Scientist: The target is a bacterial ParB/Sulfiredoxin domain-containing protein: MKTSTKKNNQTKDSIWMKEPEDHDFPAAQDYLELLFEPDEAKKMVEKLKTAPTITKKSKDILRASKLALLPETNIHVKENLKKVQKNKKLSPILLVRGQHELIIADGYHRLCCSYYLTEDLEVPCRLI

The starting minibinder is: QPTSAEILAEMLPVRARVGELLMLIVEGENGGMPEAELDALKAEFYEEMDILIALLEERERAEEAERAAQ

Computed backbone of the complex, before any changes:
Amino acid sequence: MKTSTKKNNQTKDSIWMKEPEDHDFPAAQDYLELLFEPDEAKKMVEKLKTAPTITKKSKDILRASKLALLPETNIHVKENLKKVQKNKKLSPILLVRGQHELIIADGYHRLCCSYYLTEDLEVPCRLI
Amino acid sequence: QPTSAEILAEMLPVRARVGELLMLIVEGENGGMPEAELDALKAEFYEEMDILIALLEERERAEEAERAAQ
């Protein structure tokens, strides 16, 4: 058993951070710019920065997004499984309501990772 | 040496145990489980995660070998 040397406001009762990491927002913007004009994508990212963090089941997010579950041998899914193995937290999923489907602006591989641990696990996300 | 399918079959009970432990930990933290009991669950979870990752890496090697043989 690892002795925790850090006790702060991060949740100790999950594998998830309570807040997104700073680099998640530029990643989300890069993806949203494929779907929306740059000014619109920027406004969406600003909303994601201030949106409350809520929880949803990973299976419901995948179904609403119509995205496939990536195999656990996918290099990025495996990297996230290794983060969990090493007691490193995963940042919340960033979501945007699209016209016909839920858009995963950031966190698709983290979502797939959590599905393989348990499909019923509620994951933190921000939804705009 | 086992095939990637045989390794996947070995992974399934490990993955099920990992998921069970994770849910027990989440429920314990939310329900105020004593810290020593919670720490024991976490220790078991990380042990199972080690096994899971080792099997996943064996599976990847088996899949690569199978592709190379085709």

Colleague: All structures and binding effects here are computed estimates that experiments would have to confirm.

Scientist: Would a candidate with binder Met49 to Gln and Glu57 to Arg be preferred over the starting sequence?

Colleague: No, it is predicted to bind far worse. On helix 2, Met49 rests against target Val84, Gln85 and Leu117, while Glu57 pairs with target Lys82. No reliable binding arrangement remains, perhaps because both hydrophobic contact and charge pairing suffer.

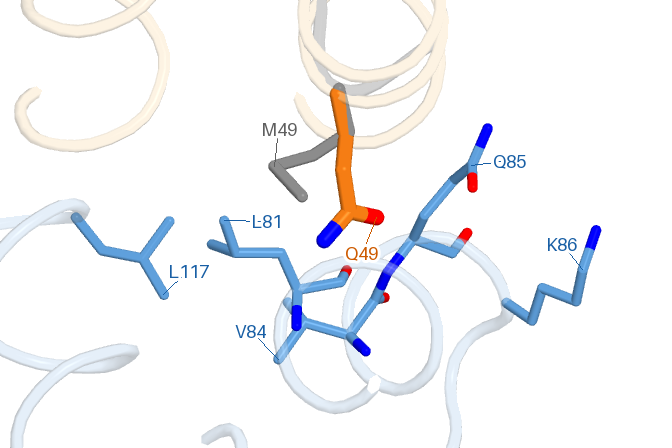
Met49 to Gln is overlaid on the earlier pose, old side chain gray and new orange, with target residues including Val84 and Leu117 blue. In every panel, a dashed line is a polar contact in that particular model; the description keeps to bonds found in a majority of the models.

Scientist: Would you expect Val18 to Ala and Leu56 to Trp to loosen the binder's hold?

Colleague: Yes, the predicted hold loosens greatly. Position 18, on helix 1, only grazes target Leu117 either way. Trp56 trades target Thr73 for Leu81, and binder Glu60 also leaves Thr73, suggesting the ring is too bulky.

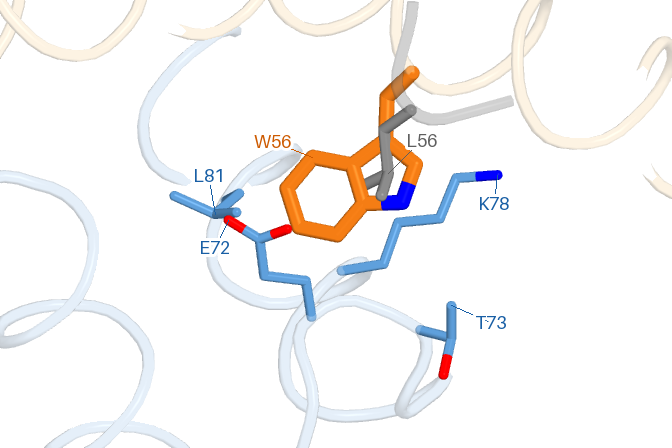
Leu56 to Trp is shown with target Glu72, Thr73, Lys78 and Leu81.

Scientist: Is it true that Val26 to Glu and Met49 to Phe would leave binding unaffected?

Colleague: Yes, essentially, in the prediction, so neither is kept. Position 26 still just brushes target Leu121. Phe49 retains methionine's partners and adds target Leu81, so another hydrophobic residue seems tolerated.

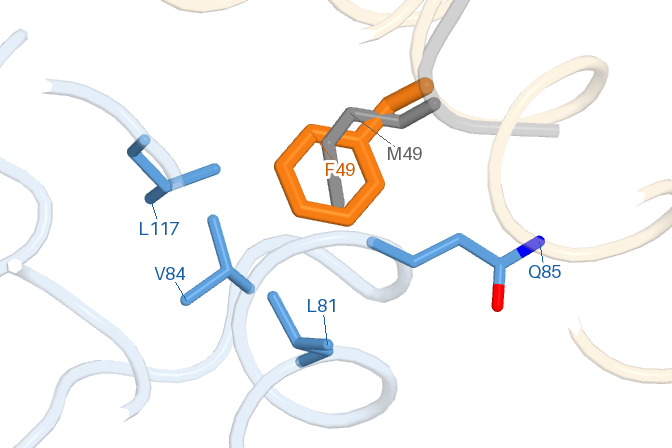
Met49 to Phe is shown with target Leu81, Val84, Gln85 and Leu117.

Scientist: Would Met23 to Arg with Ile53 to Met be preferred?

Colleague: Yes, predicted binding improves, and this becomes the parent sequence. Arg23 keeps target Leu121 but loses Thr118, and binder Leu22 loses target Leu117. Met53, like isoleucine, meets target Leu81, Lys82 and Gln85. These contacts don't explain the gain.

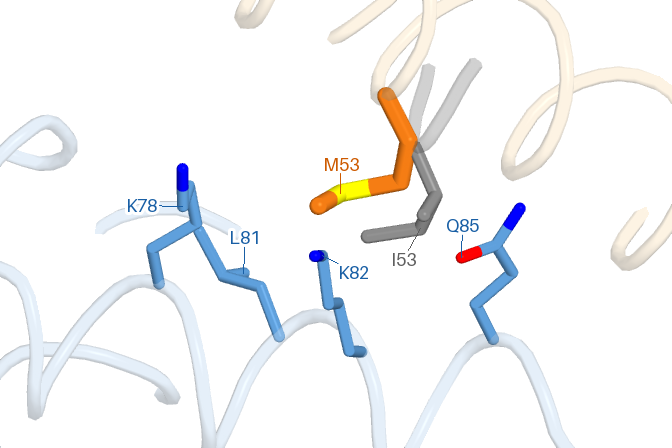
Ile53 to Met is shown with target Leu81, Lys82 and Gln85.

Scientist: Would Leu56 to Phe and Glu63 to Met loosen the hold?

Colleague: Yes, sharply, as modelled. Phe56 gives up target Thr73 and Lys78 for Leu81, while position 63 stays peripheral. Binder Arg15 also loses its salt bridge to target Glu72. Again, a ring at 56 may disturb nearby pairings.

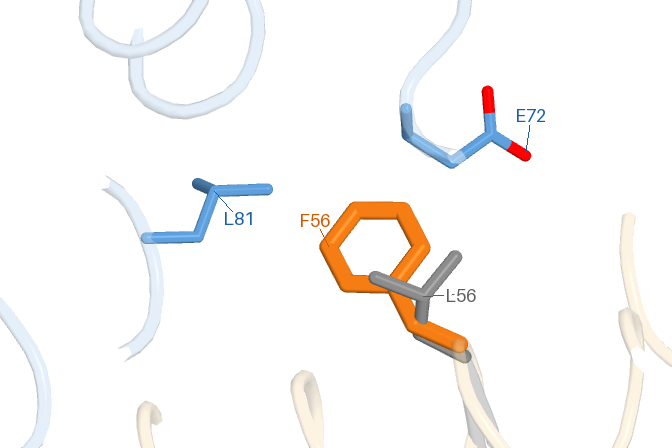
Leu56 to Phe is shown near target Glu72 and Leu81, with the old binder overlaid on the new pose.

Scientist: Would Met53 to Phe alone leave binding unaffected?

Colleague: No, predicted binding drops steeply. The ring reaches target Lys78 but loses Leu81, whose hydrophobic surface a flexible methionine may follow more easily.

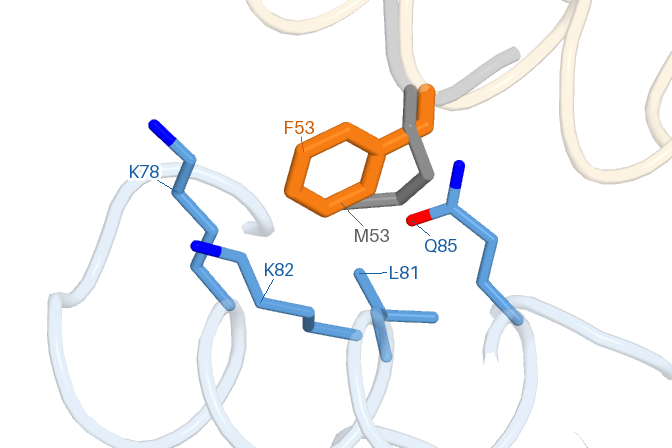
Met53 to Phe is shown with target Lys78, Leu81, Lys82 and Gln85.

Scientist: Would Met53 to Asp be preferred?

Colleague: No, the parent sequence is predicted to bind far better. The candidate has no dependable placement, probably because a short, charged side chain cannot cover target Leu81, despite the lysines nearby.

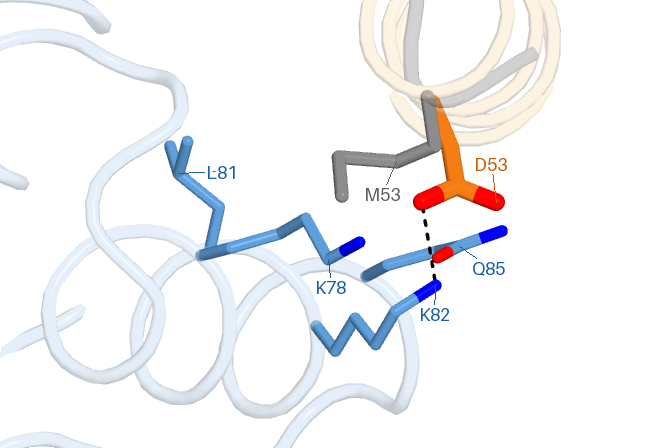
Met53 to Asp is shown with target Lys78, Leu81 and Lys82.

Scientist: Would you expect Phe45 to Leu and Leu56 to Val to loosen the hold?

Colleague: Yes, the computed hold loosens. Leu45 loses phenylalanine's contact with target Val84, whereas Val56 keeps leucine's partners. Shorter reach at 45 may be responsible, though contacts also come and go elsewhere.

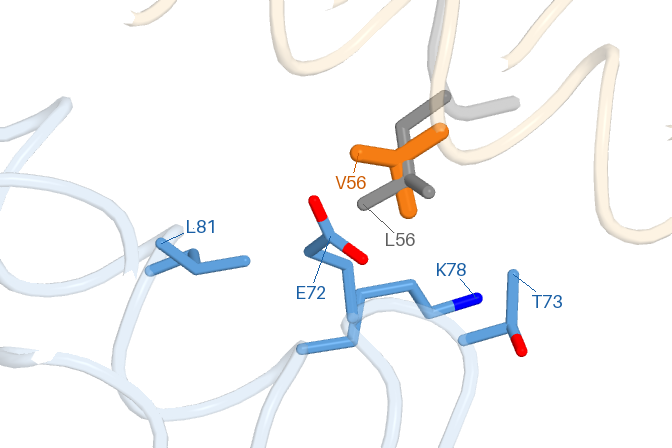
Leu56 to Val is shown with target Glu72, Thr73 and Lys78.

Scientist: Is binding unaffected by Tyr46 to Asn with Met53 to Val?

Colleague: No, it is predicted to drop. Tyr46 lies against target Gln85 and hydrogen-bonds to Asn87, which Asn46 scarcely reaches. Val53 loses target Leu81. Both replacements may be too short.

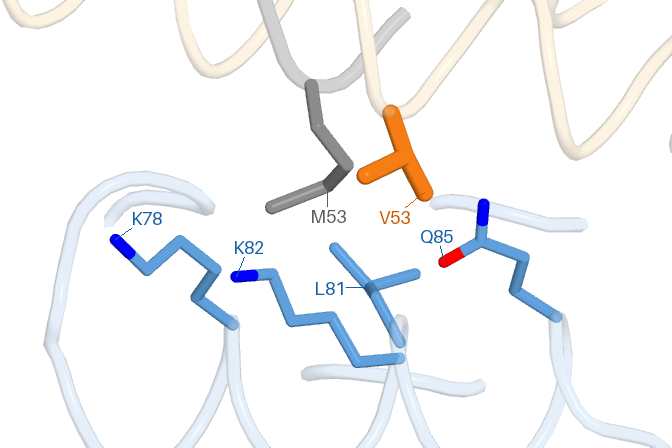
Met53 to Val is shown with target Leu81, Lys82 and Gln85.

Scientist: Would Tyr46 to His with Met53 to Asp beat the parent sequence?

Colleague: No, predicted binding is far worse, with no trustworthy complex. Asp53 does that alone, so we learn little about histidine facing target Gln85 and Asn87.

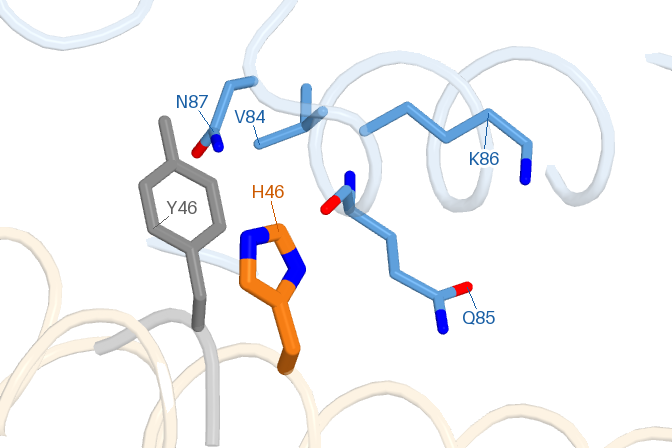
Tyr46 to His is shown with target Gln85 and Asn87.

Scientist: Would Arg15 to Gln and Val26 to Ile, both on helix 1, loosen the hold?

Colleague: Yes, a large loss is predicted, and the binder's placement becomes uncertain. Arg15 pairs with target Glu72 and leans on Tyr116, while Val26 merely skims target Ser14. Losing the positive charge seems the likelier cause.

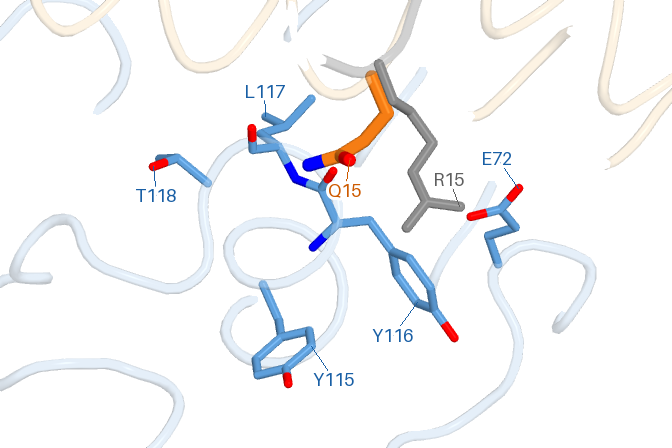
Arg15 to Gln is overlaid on the earlier pose beside target Glu72 and Tyr116.

Scientist: Would Arg15 to Glu and Tyr46 to Phe leave binding unaffected?

Colleague: No, computed binding falls sharply, without a convincing arrangement. Glu15 may repel target Glu72, and Phe46 lacks the hydroxyl for hydrogen bonding to target Asn87.

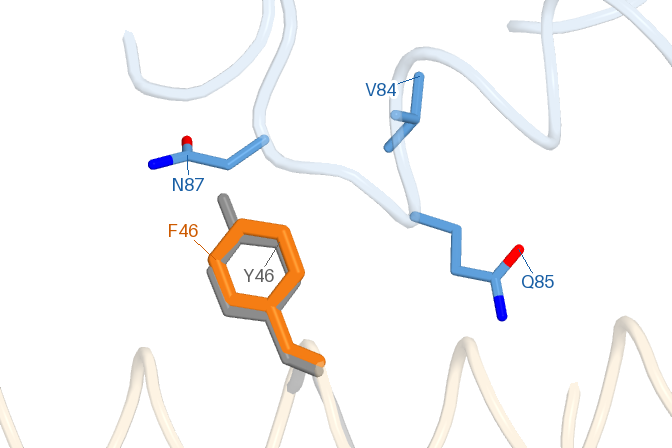
Tyr46 to Phe is overlaid on the earlier pose beside target Val84, Gln85 and Asn87.

Scientist: Would a candidate with Asp50 to Thr and Met53 to Ile be preferred?

Colleague: No, the parent sequence is expected to bind better. Thr50 still hydrogen-bonds to target Gln85, and Ile53 keeps methionine's partners, so the contacts leave this unexplained.

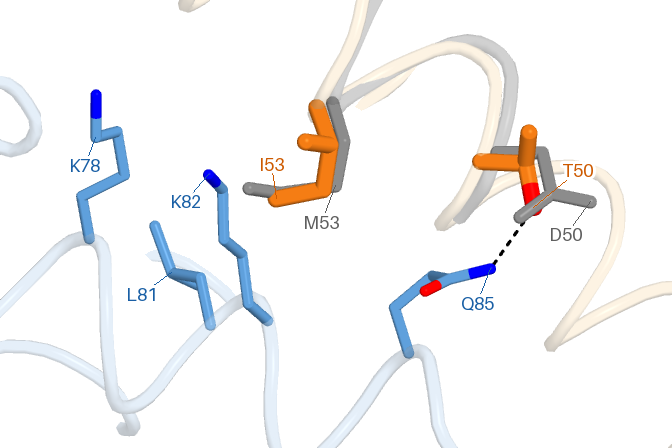
Met53 to Ile and Asp50 to Thr are shown with target Leu81, Lys82 and Gln85.

Scientist: Would Met49 to Glu and Arg59 to Lys loosen the hold?

Colleague: Yes, greatly, and the predicted complex is unreliable. Lys59 retains the charge that pairs arginine with target Glu72, so I mainly suspect Glu49, which brings charge to the target's hydrophobic Val84 and Leu117.

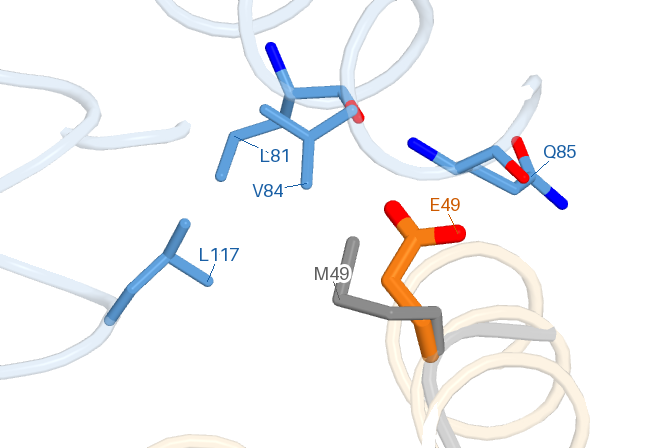
Met49 to Glu is overlaid on the earlier pose beside target Val84 and Leu117.

Scientist: Is it true that Met11 to Glu and Glu27 to Ala would leave binding unaffected?

Colleague: No, predicted binding rises, and both helix 1 substitutions join the parent sequence. Met11 hardly meets target Glu72; Glu11 sits near that like charge but hydrogen-bonds to target Tyr116. Position 27 makes no lasting contact either way. Binder Arg23 gains a hydrogen bond to target Thr118. The new bonds may outweigh losing Arg15's salt bridge and some helix 2 packing, but neither substitution earns sole credit.

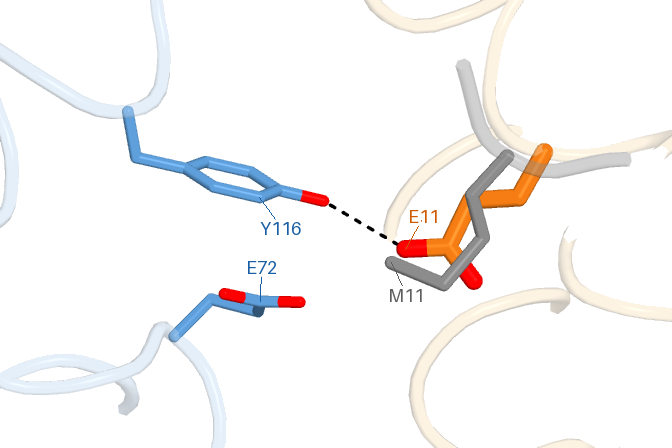
Met11 to Glu is shown with target Glu72 and Tyr116.

Scientist: Would Glu11 to Met with Arg23 to Met be preferred?

Colleague: No, the parent sequence is predicted to bind better. The salt bridge and packing return, but the hydrogen bonds to target Tyr116 and Thr118 disappear, suggesting those polar contacts are worth more.

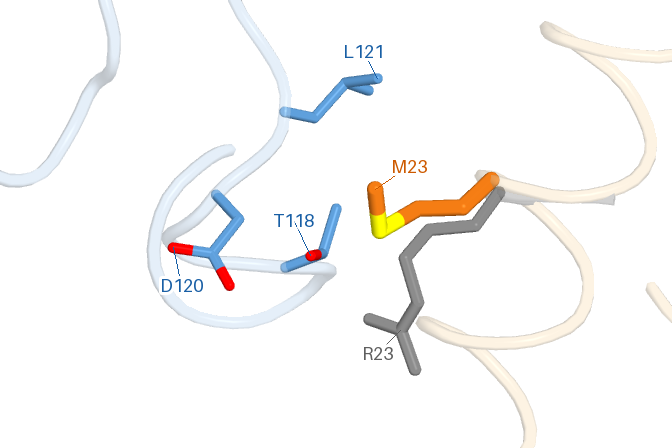
Arg23 to Met is shown with target Thr118, Asp120 and Leu121.

Scientist: Would you expect Arg59 to Tyr to loosen the hold?

Colleague: Yes, the modelled hold loosens. Tyrosine touches target Thr73 but cannot replace the salt bridge to Glu72, so positive charge appears useful here. Binder Glu11 and Glu57 also lose their bonds to target Tyr116 and Lys82.

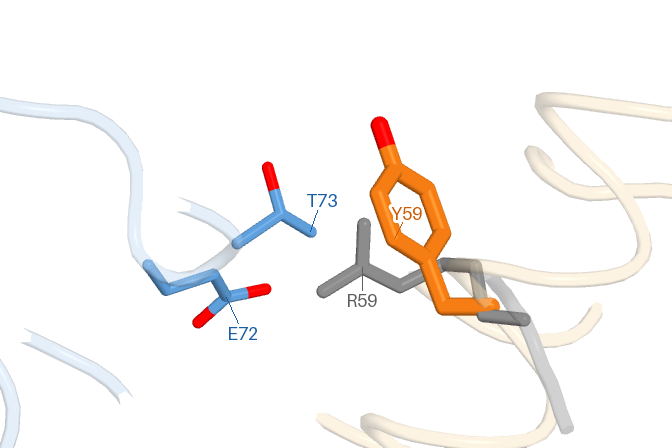
Arg59 to Tyr is shown with target Glu72 and Thr73.

Scientist: Would Leu52 to Tyr, on helix 2, leave binding unaffected?

Colleague: No, predicted binding rises, and Tyr52 is kept. Leucine only grazes target Tyr116 and Leu117, whereas tyrosine lies against Glu72 and hydrogen-bonds to it. Binder Arg15 regains its salt bridge there, although Glu11 loses its hydrogen bond. A longer side chain with a hydroxyl seems to suit that target acid.

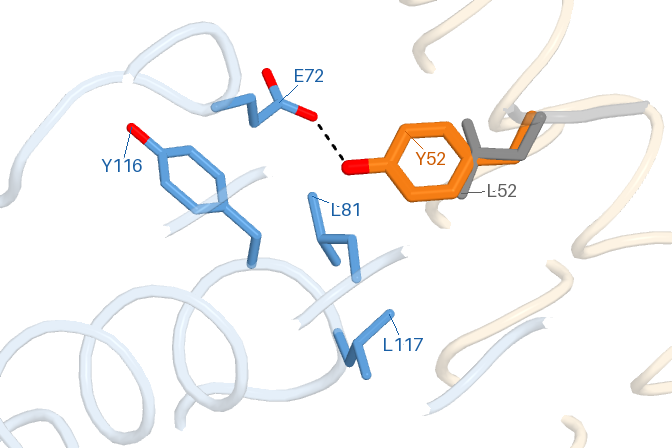
Leu52 to Tyr is shown with target Glu72, Tyr116 and Leu117.

Scientist: Would Glu57 to Ala with Arg59 to Glu be preferred?

Colleague: No, the parent sequence has better computed binding. The salt bridges from these positions to target Lys82 and Glu72 vanish, and Glu59 probably repels the latter.

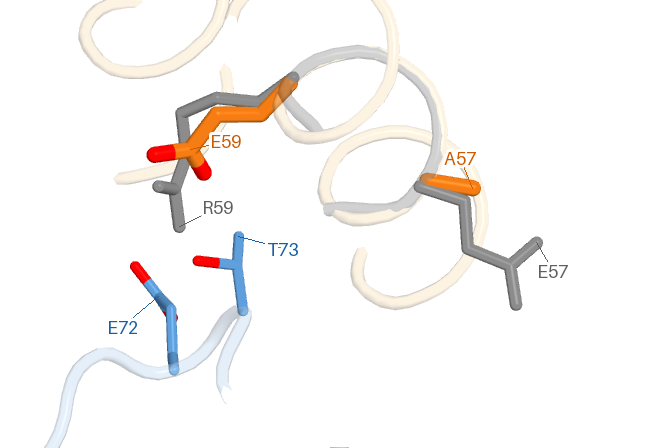
Arg59 to Glu and Glu57 to Ala are shown with target Glu72 and Thr73, the old binder overlaid on the new pose.

Scientist: Which design is best overall?

Colleague: The one carrying Met11 to Glu, Met23 to Arg, Glu27 to Ala, Leu52 to Tyr and Ile53 to Met. It has a confidently modelled interface and is predicted to bind far better than the start: QPTSAEILAEELPVRARVGELLRLIVAGENGGMPEAELDALKAEFYEEMDIYMALLEERERAEEAERAAQ

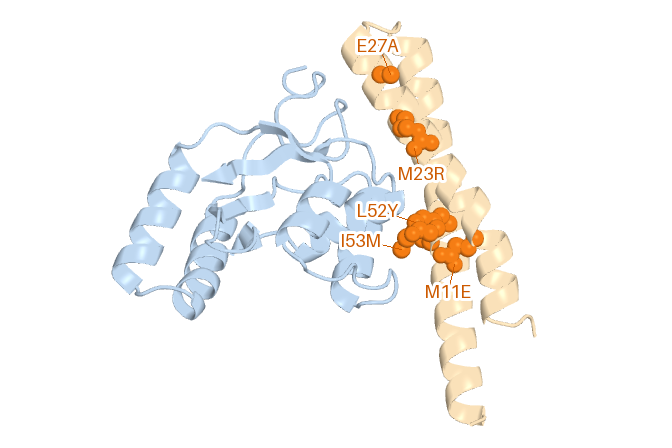
The final complex has the target pale blue and the binder pale orange, with changed side chains as orange spheres.

Scientist: What does this target want from a binder?

Colleague: The predictions favor surrounding target Glu72 with positive charges and hydrogen-bond donors: binder Arg15, Arg59 and Tyr52. Along the target helix bearing Leu81 and Val84, they favor binder Phe45, a hydrophobic residue at 49 and flexible Met53. Binder Tyr46, Asp50 and Glu57 add polar links to target Asn87, Gln85 and Lys82, and binder Arg23 reaches target Thr118.

They disfavor polar residues at binder position 49, Asp or Phe at 53, rings at 56, and losing positive charge at 15 or 59. Evidence is clearest at 52, 53 and 59, where single substitutions isolate the effect.